Designing an antibody Fv against a DUF5076 domain-containing protein

The target is a DUF5076 domain-containing protein from Geodermatophilaceae.

Target sequence: MASGEYKIKLSRDVGLVLFEWLVQHHEEDWAGVPFTHPGELGALALLTGALEKTMVESFDPRYNELLSAARDRLAPEIEPGQE

Starting heavy chain (HC) and light chain (LC), each numbered sequentially: VH: QVQLVQSGAEVKKPGASVKVSCKVSGYDFTKYSTHWVRQAPGKGLEWMGGFLLFNPAVIYAQKFQGRVTMTEDTSTDTAYMELSSLRSEDTAVYYCATVSKRKRSGGHFDPWGRGTLVTVSS VL: QSALTQPPSASGSPGQSVTISCTGTSSDIGNNEYISWYQQHPGKAPKLMIYEVSKRASGVPDRFSGSKSGNTASLTVSGLQAEDEADYYCSSSTRFGYNAVFGTGTKVTVL

All structures and binding outcomes here are computed predictions, not measurements.

The first mutant has tryptophan in place of HC Leu52 and leucine in place of LC Thr94. It ranks far worse than the start, and no reliable binding pose emerges. Both original residues lie against target Phe59, so larger side chains may crowd that spot.

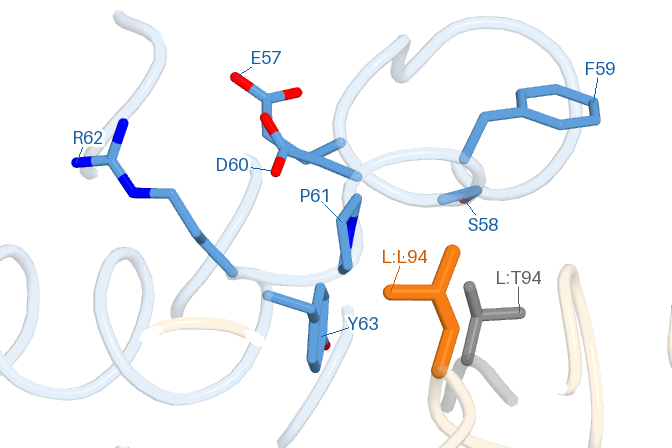
Leucine in place of LC Thr94 near target Phe59, Asp60 and Pro61, with the old side chain gray, the new one orange and the target blue. These views use one predicted model apiece and draw its polar contacts as dashes; only those that persist from model to model count as bonds in the text.

Valine in place of HC Ala57, with lysine in place of LC Glu33, is predicted to improve binding. Val57 gives up alanine's contact with target Lys53, and Lys33 stays against target Asn64 without glutamate's hydrogen bond. Elsewhere, HC Asn55 gains a hydrogen bond to target Glu52, and LC Thr94 gains one to the backbone of target Ser58. Extra positive charge may suit this acidic target, though neither substitution is tested alone. This becomes the working design.

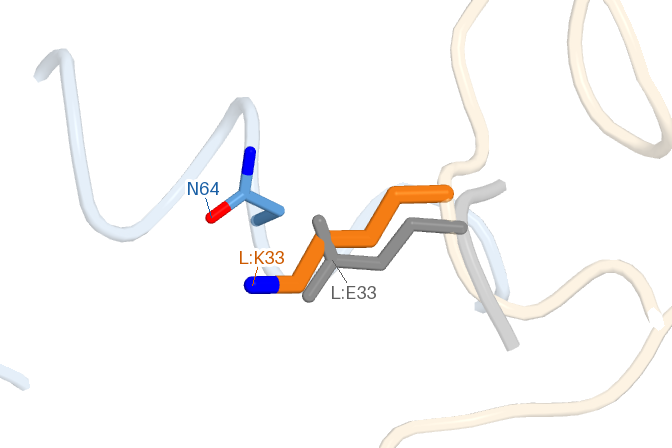
Lysine in place of LC Glu33, beside target Asn64.

With arginine in place of HC Asn55 and leucine in place of HC Arg102, the design ranks far worse and has no dependable pose. Asn55 hydrogen-bonds to target Glu52 and the backbone of Gly49, a close fit that a long arginine may not reproduce. Leucine also cannot keep Arg102's salt bridge to target Asp29.

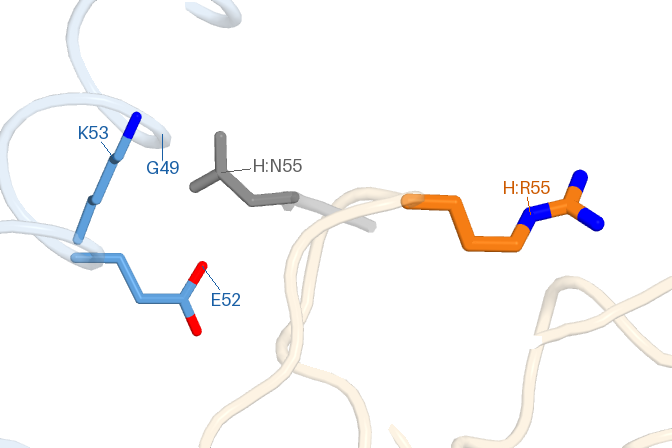
Arginine in place of HC Asn55, near target Gly49, Glu52 and Lys53.

Methionine in place of HC Arg102, plus asparagine in place of LC Ser93, leaves the ranking about level. Methionine trades the bridge to target Asp29 for contact with His26, while LC position 93 only grazes target Pro61 either way. The bridge appears dispensable, and the working design stands.

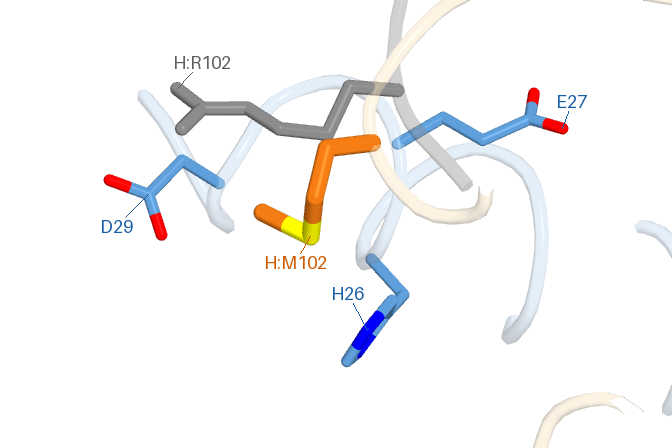
Methionine in place of HC Arg102, near target His26, Glu27 and Asp29.

Next come tryptophan in place of HC Leu53 and glycine in place of LC Asn31, and the mutant ranks better. Trp53 retains the backbone hydrogen bond to target Glu52 and adds contact with Val23 and Glu27, plausibly because its broad ring covers more helix surface. Gly31 only brushes target Arg62 and Glu65, where asparagine rested. Either could contribute, and both join the working design.

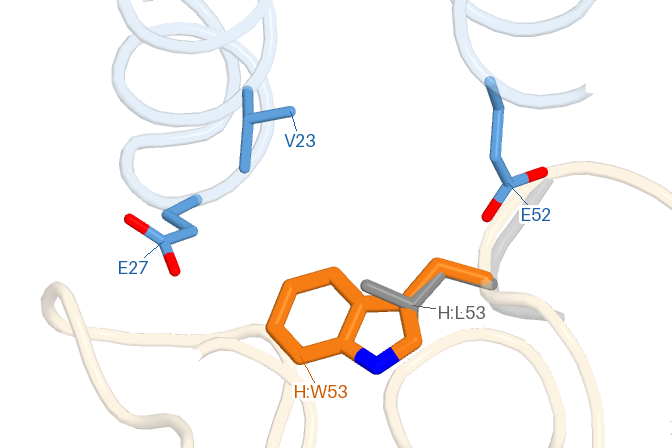
Tryptophan in place of HC Leu53, with target Val23, Glu27 and Glu52.

Aspartate in place of HC Ser100 and serine in place of HC Gly106 make little difference to predicted binding. Neither original residue holds the target steadily, and of the new ones only Ser106 skims target Glu27. HC Arg104 gains a salt bridge to target Glu28, without evident benefit, and the pair is not kept.

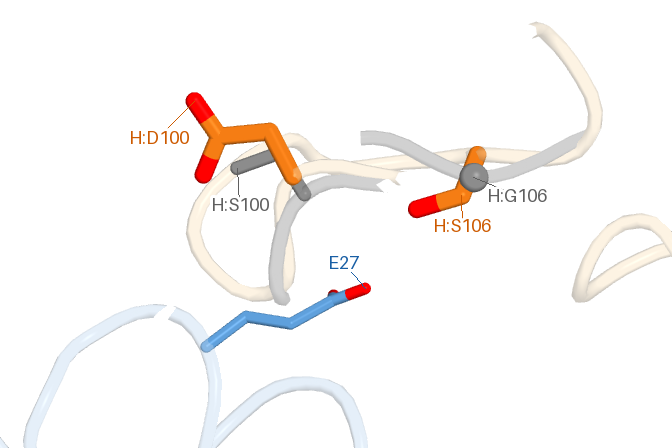
Aspartate in place of HC Ser100 and serine in place of HC Gly106, with target Glu27.

A mutant with glycine in place of HC Arg104 and arginine in place of LC Tyr98 ranks worse. Glycine loses the contact with target Glu27. Arg98 still lies against target Phe59 and adds a hydrogen bond to Ser58, but HC Leu52 and LC Asn99 both lose hold of Phe59. One new bond may not repay that disturbance.

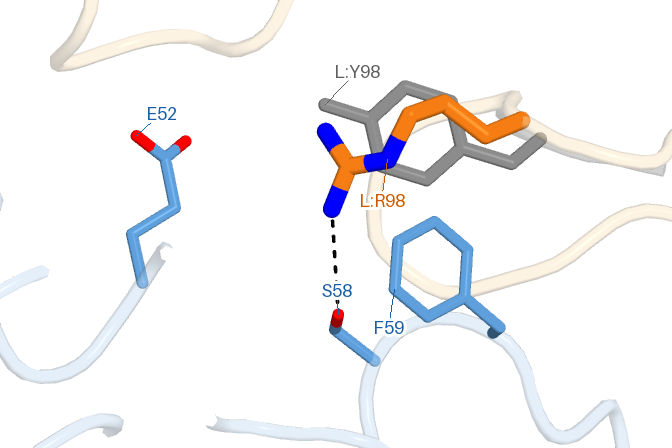
Arginine in place of LC Tyr98, near target Glu52, Ser58 and Phe59.

Leucine in place of HC Arg102, with serine in place of LC Asn32, ranks about the same, and the working design is unchanged. The bridge to target Asp29 goes again, while Ser32 stays on target Pro61 and hydrogen-bonds to its backbone. Since Leu102 is tolerated here, arginine at HC position 55 is the likelier cause of the earlier setback.

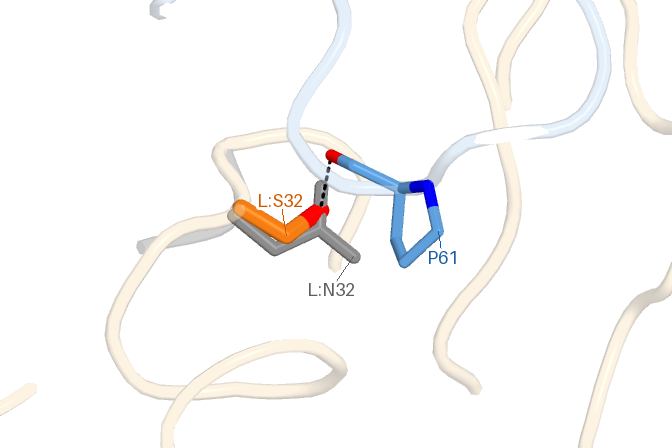
Serine in place of LC Asn32, beside target Pro61.

Histidine in place of HC Leu52 and asparagine in place of HC Trp53 are predicted to impair binding severely, leaving no trustworthy pose. Leu52 meets target Glu52 and Phe59, and Trp53 covers Val23 and Glu27. More polar replacements probably forfeit this hydrophobic packing.

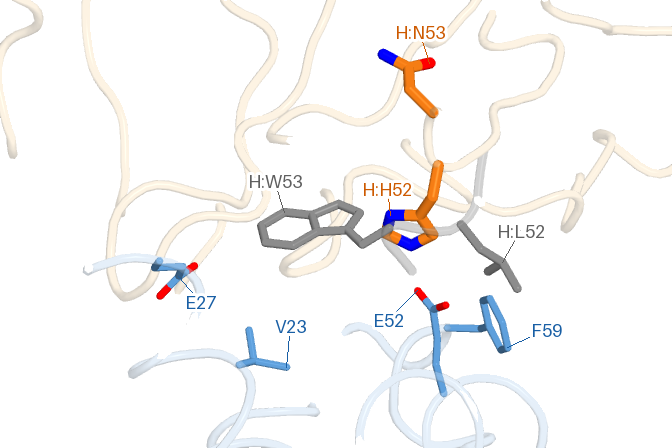
Histidine in place of HC Leu52 and asparagine in place of HC Trp53, overlaid on the earlier pose with target Val23, Glu27, Glu52 and Phe59.

Restoring asparagine in place of LC Gly31, alongside arginine in place of LC Tyr98, gives a far worse ranking. Asn31 settles against target Arg62 and Arg98 again bonds to Ser58, but LC Thr94 loses its hydrogen bond to the Ser58 backbone. These modest shifts do not explain so large a drop.

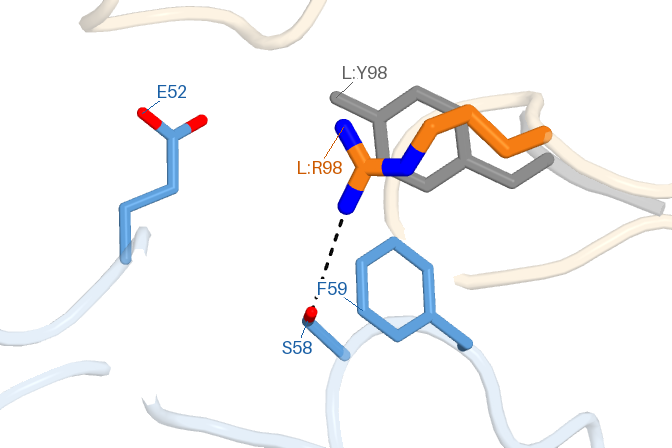
Arginine in place of LC Tyr98, with target Glu52, Ser58 and Phe59.

Asparagine in place of HC Leu52, together with tyrosine in place of LC Arg95, also ranks far worse, with no clear pose. Arg95 forms salt bridges with target Glu20 and Glu27, which neutral tyrosine cannot do, and asparagine is a poor match for the ring of target Phe59. Either change could be responsible.

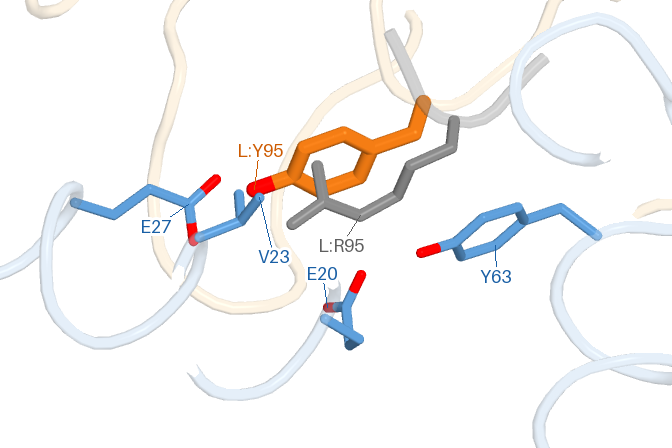
Tyrosine in place of LC Arg95, overlaid on the earlier pose with target Glu20, Val23, Glu27 and Tyr63.

Alanine in place of LC Gly31 and arginine in place of LC Tyr98 are predicted to impair binding. Ala31 makes fuller contact with target Arg62 and Glu65, and Arg98 bonds to Ser58, but HC Leu52 and LC Asn99 again release target Phe59. Arg98 fares poorly with each partner, suggesting that tyrosine better supports this region. The drop is milder than with Asn31, so a small residue may suit LC position 31.

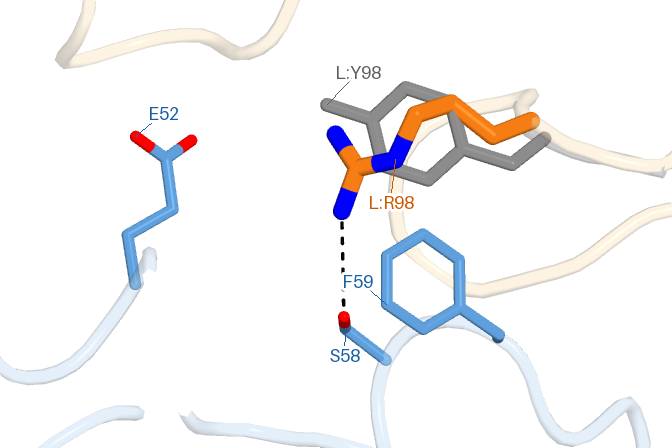
Arginine in place of LC Tyr98, beside target Glu52, Ser58 and Phe59.

When asparagine appears in place of both HC Arg104 and LC Asp28, the ranking falls sharply. Neither asparagine holds the target, whereas Arg104 rested on target Glu27 and Asp28 grazed target Pro61. LC Asn99 also loses its bond to the backbone of target Phe59. A cationic side chain may suit the acidic patch around Glu27, though the contacts explain the drop only partly.

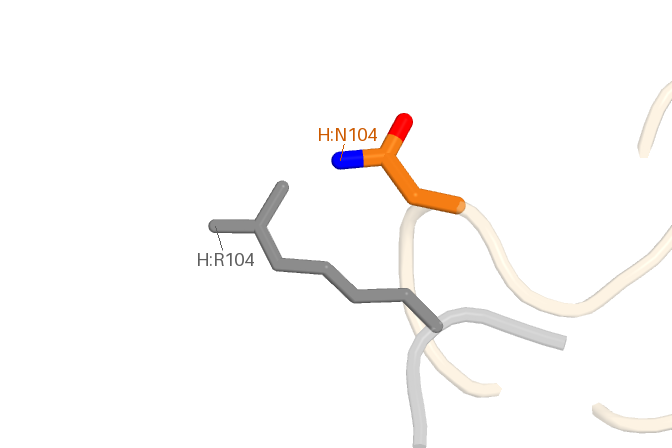
Asparagine in place of HC Arg104, with the old binder overlaid on the new pose and no target residue close enough to draw.

Asparagine in place of HC Lys101, with phenylalanine in place of LC Tyr98, ranks far worse and yields no credible pose. Lys101 only skims target Glu27, and phenylalanine keeps a ring to offer target Phe59, so the contacts give little explanation. The lost charge may matter, or the lost hydroxyl, since Tyr98 hydrogen-bonds to target Glu52 in the starting design.

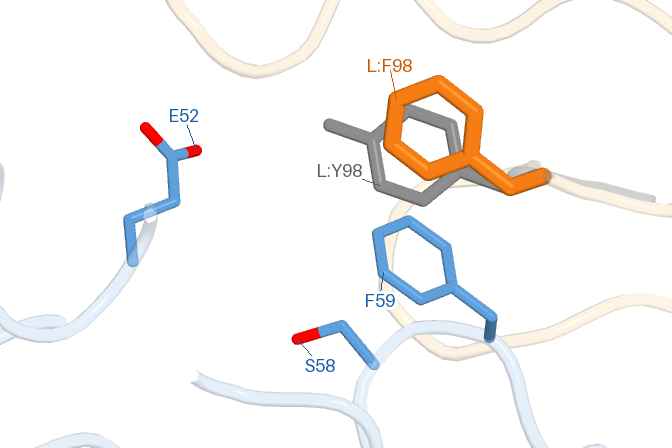
Phenylalanine in place of LC Tyr98, overlaid on the earlier pose with target Glu52, Ser58 and Phe59.

Phenylalanine in place of both HC Ile59 and LC Asn32 is predicted to impair binding greatly, and the pose becomes uncertain. The original residues sit against target Phe59 and Pro61 respectively, where there may be no room for added rings.

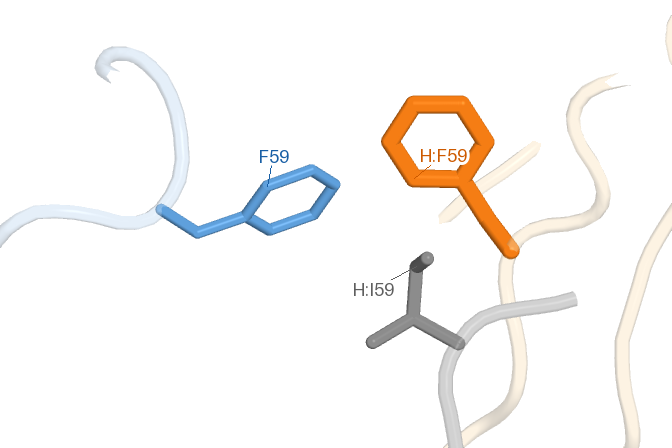
Phenylalanine in place of HC Ile59, near target Phe59.

The mutant with aspartate in place of HC Leu52 and proline in place of HC Ile59 ranks far worse, without a settled pose. It removes two aliphatic partners of target Phe59. Aspartate may also repel target Glu52, and proline may distort the binder's backbone.

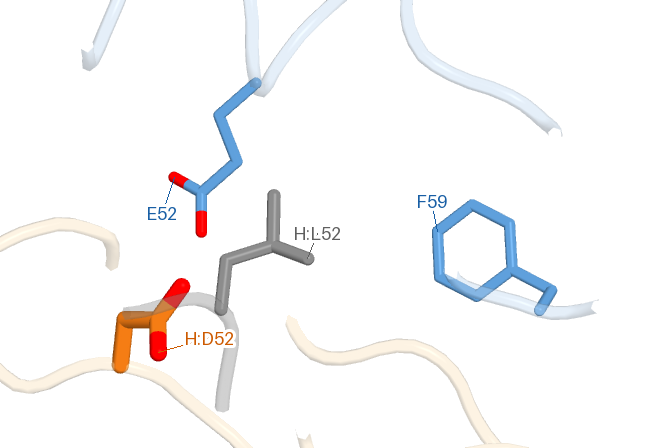
Aspartate in place of HC Leu52, overlaid on the earlier pose with target Glu52 and Phe59.

Threonine in place of HC Phe54 and histidine in place of LC Phe96 bring a far worse ranking and no convincing pose. Phe54 nestles among target Val23, His26, Thr48 and Glu52, while Phe96 meets target Phe19, Val23 and Ser58. Smaller, more polar residues probably cover this partly hydrophobic surface poorly.

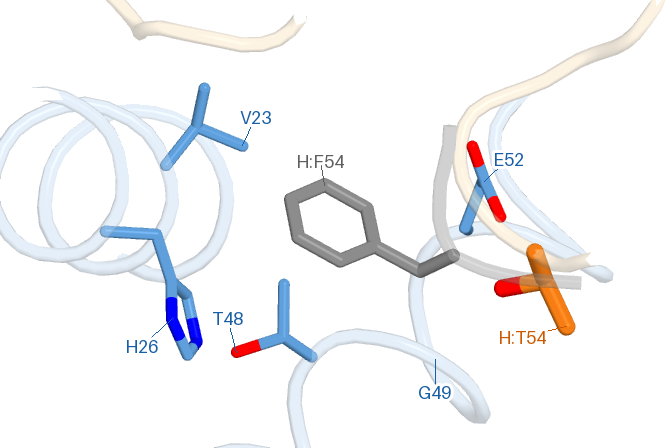
Threonine in place of HC Phe54, overlaid on the earlier pose with target Val23, His26, Thr48, Gly49 and Glu52.

The best design overall is the working design, carrying HC Trp53, HC Val57, LC Gly31 and LC Lys33. It ranks far better than the start, and its interface is predicted with moderate confidence.

Final sequences: VH: QVQLVQSGAEVKKPGASVKVSCKVSGYDFTKYSTHWVRQAPGKGLEWMGGFLWFNPVVIYAQKFQGRVTMTEDTSTDTAYMELSSLRSEDTAVYYCATVSKRKRSGGHFDPWGRGTLVTVSS VL: QSALTQPPSASGSPGQSVTISCTGTSSDIGGNKYISWYQQHPGKAPKLMIYEVSKRASGVPDRFSGSKSGNTASLTVSGLQAEDEADYYCSSSTRFGYNAVFGTGTKVTVL

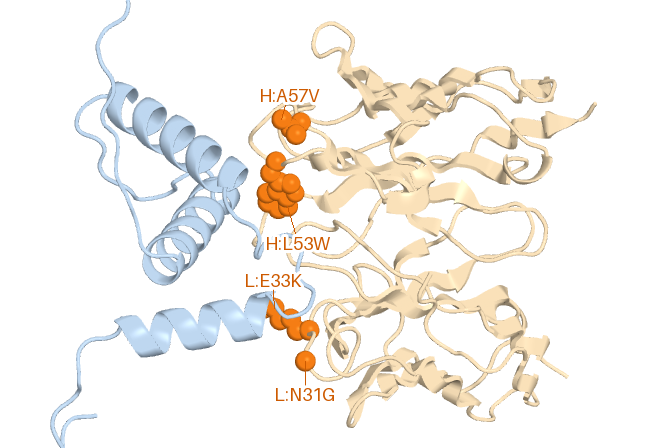
The final complex, with the target pale blue, the binder pale orange and side chains that differ from the start as orange spheres.

Although paired substitutions leave individual roles uncertain, the predictions favor aromatic residues at HC 53, HC 54 and LC 96 around target Val23, and HC Leu52, HC Ile59 and LC Tyr98 around target Phe59. They favor hydrogen bonds from HC Asn55 to target Gly49 and Glu52, and from LC Thr94 and Asn99 to the backbone of target Ser58 and Phe59. Arginine at LC 95 and HC 104 appears to suit the acidic surface around target Glu27, and small residues seem to fit at LC 31 and 32, while HC 102 tolerates losing its charge. The changes to avoid, on these predictions, are polar or bulky replacements around target Phe59, smaller polar residues in place of the rings around Val23, a long side chain at HC 55, and loss of positive charge at LC 95, HC 101 or HC 104.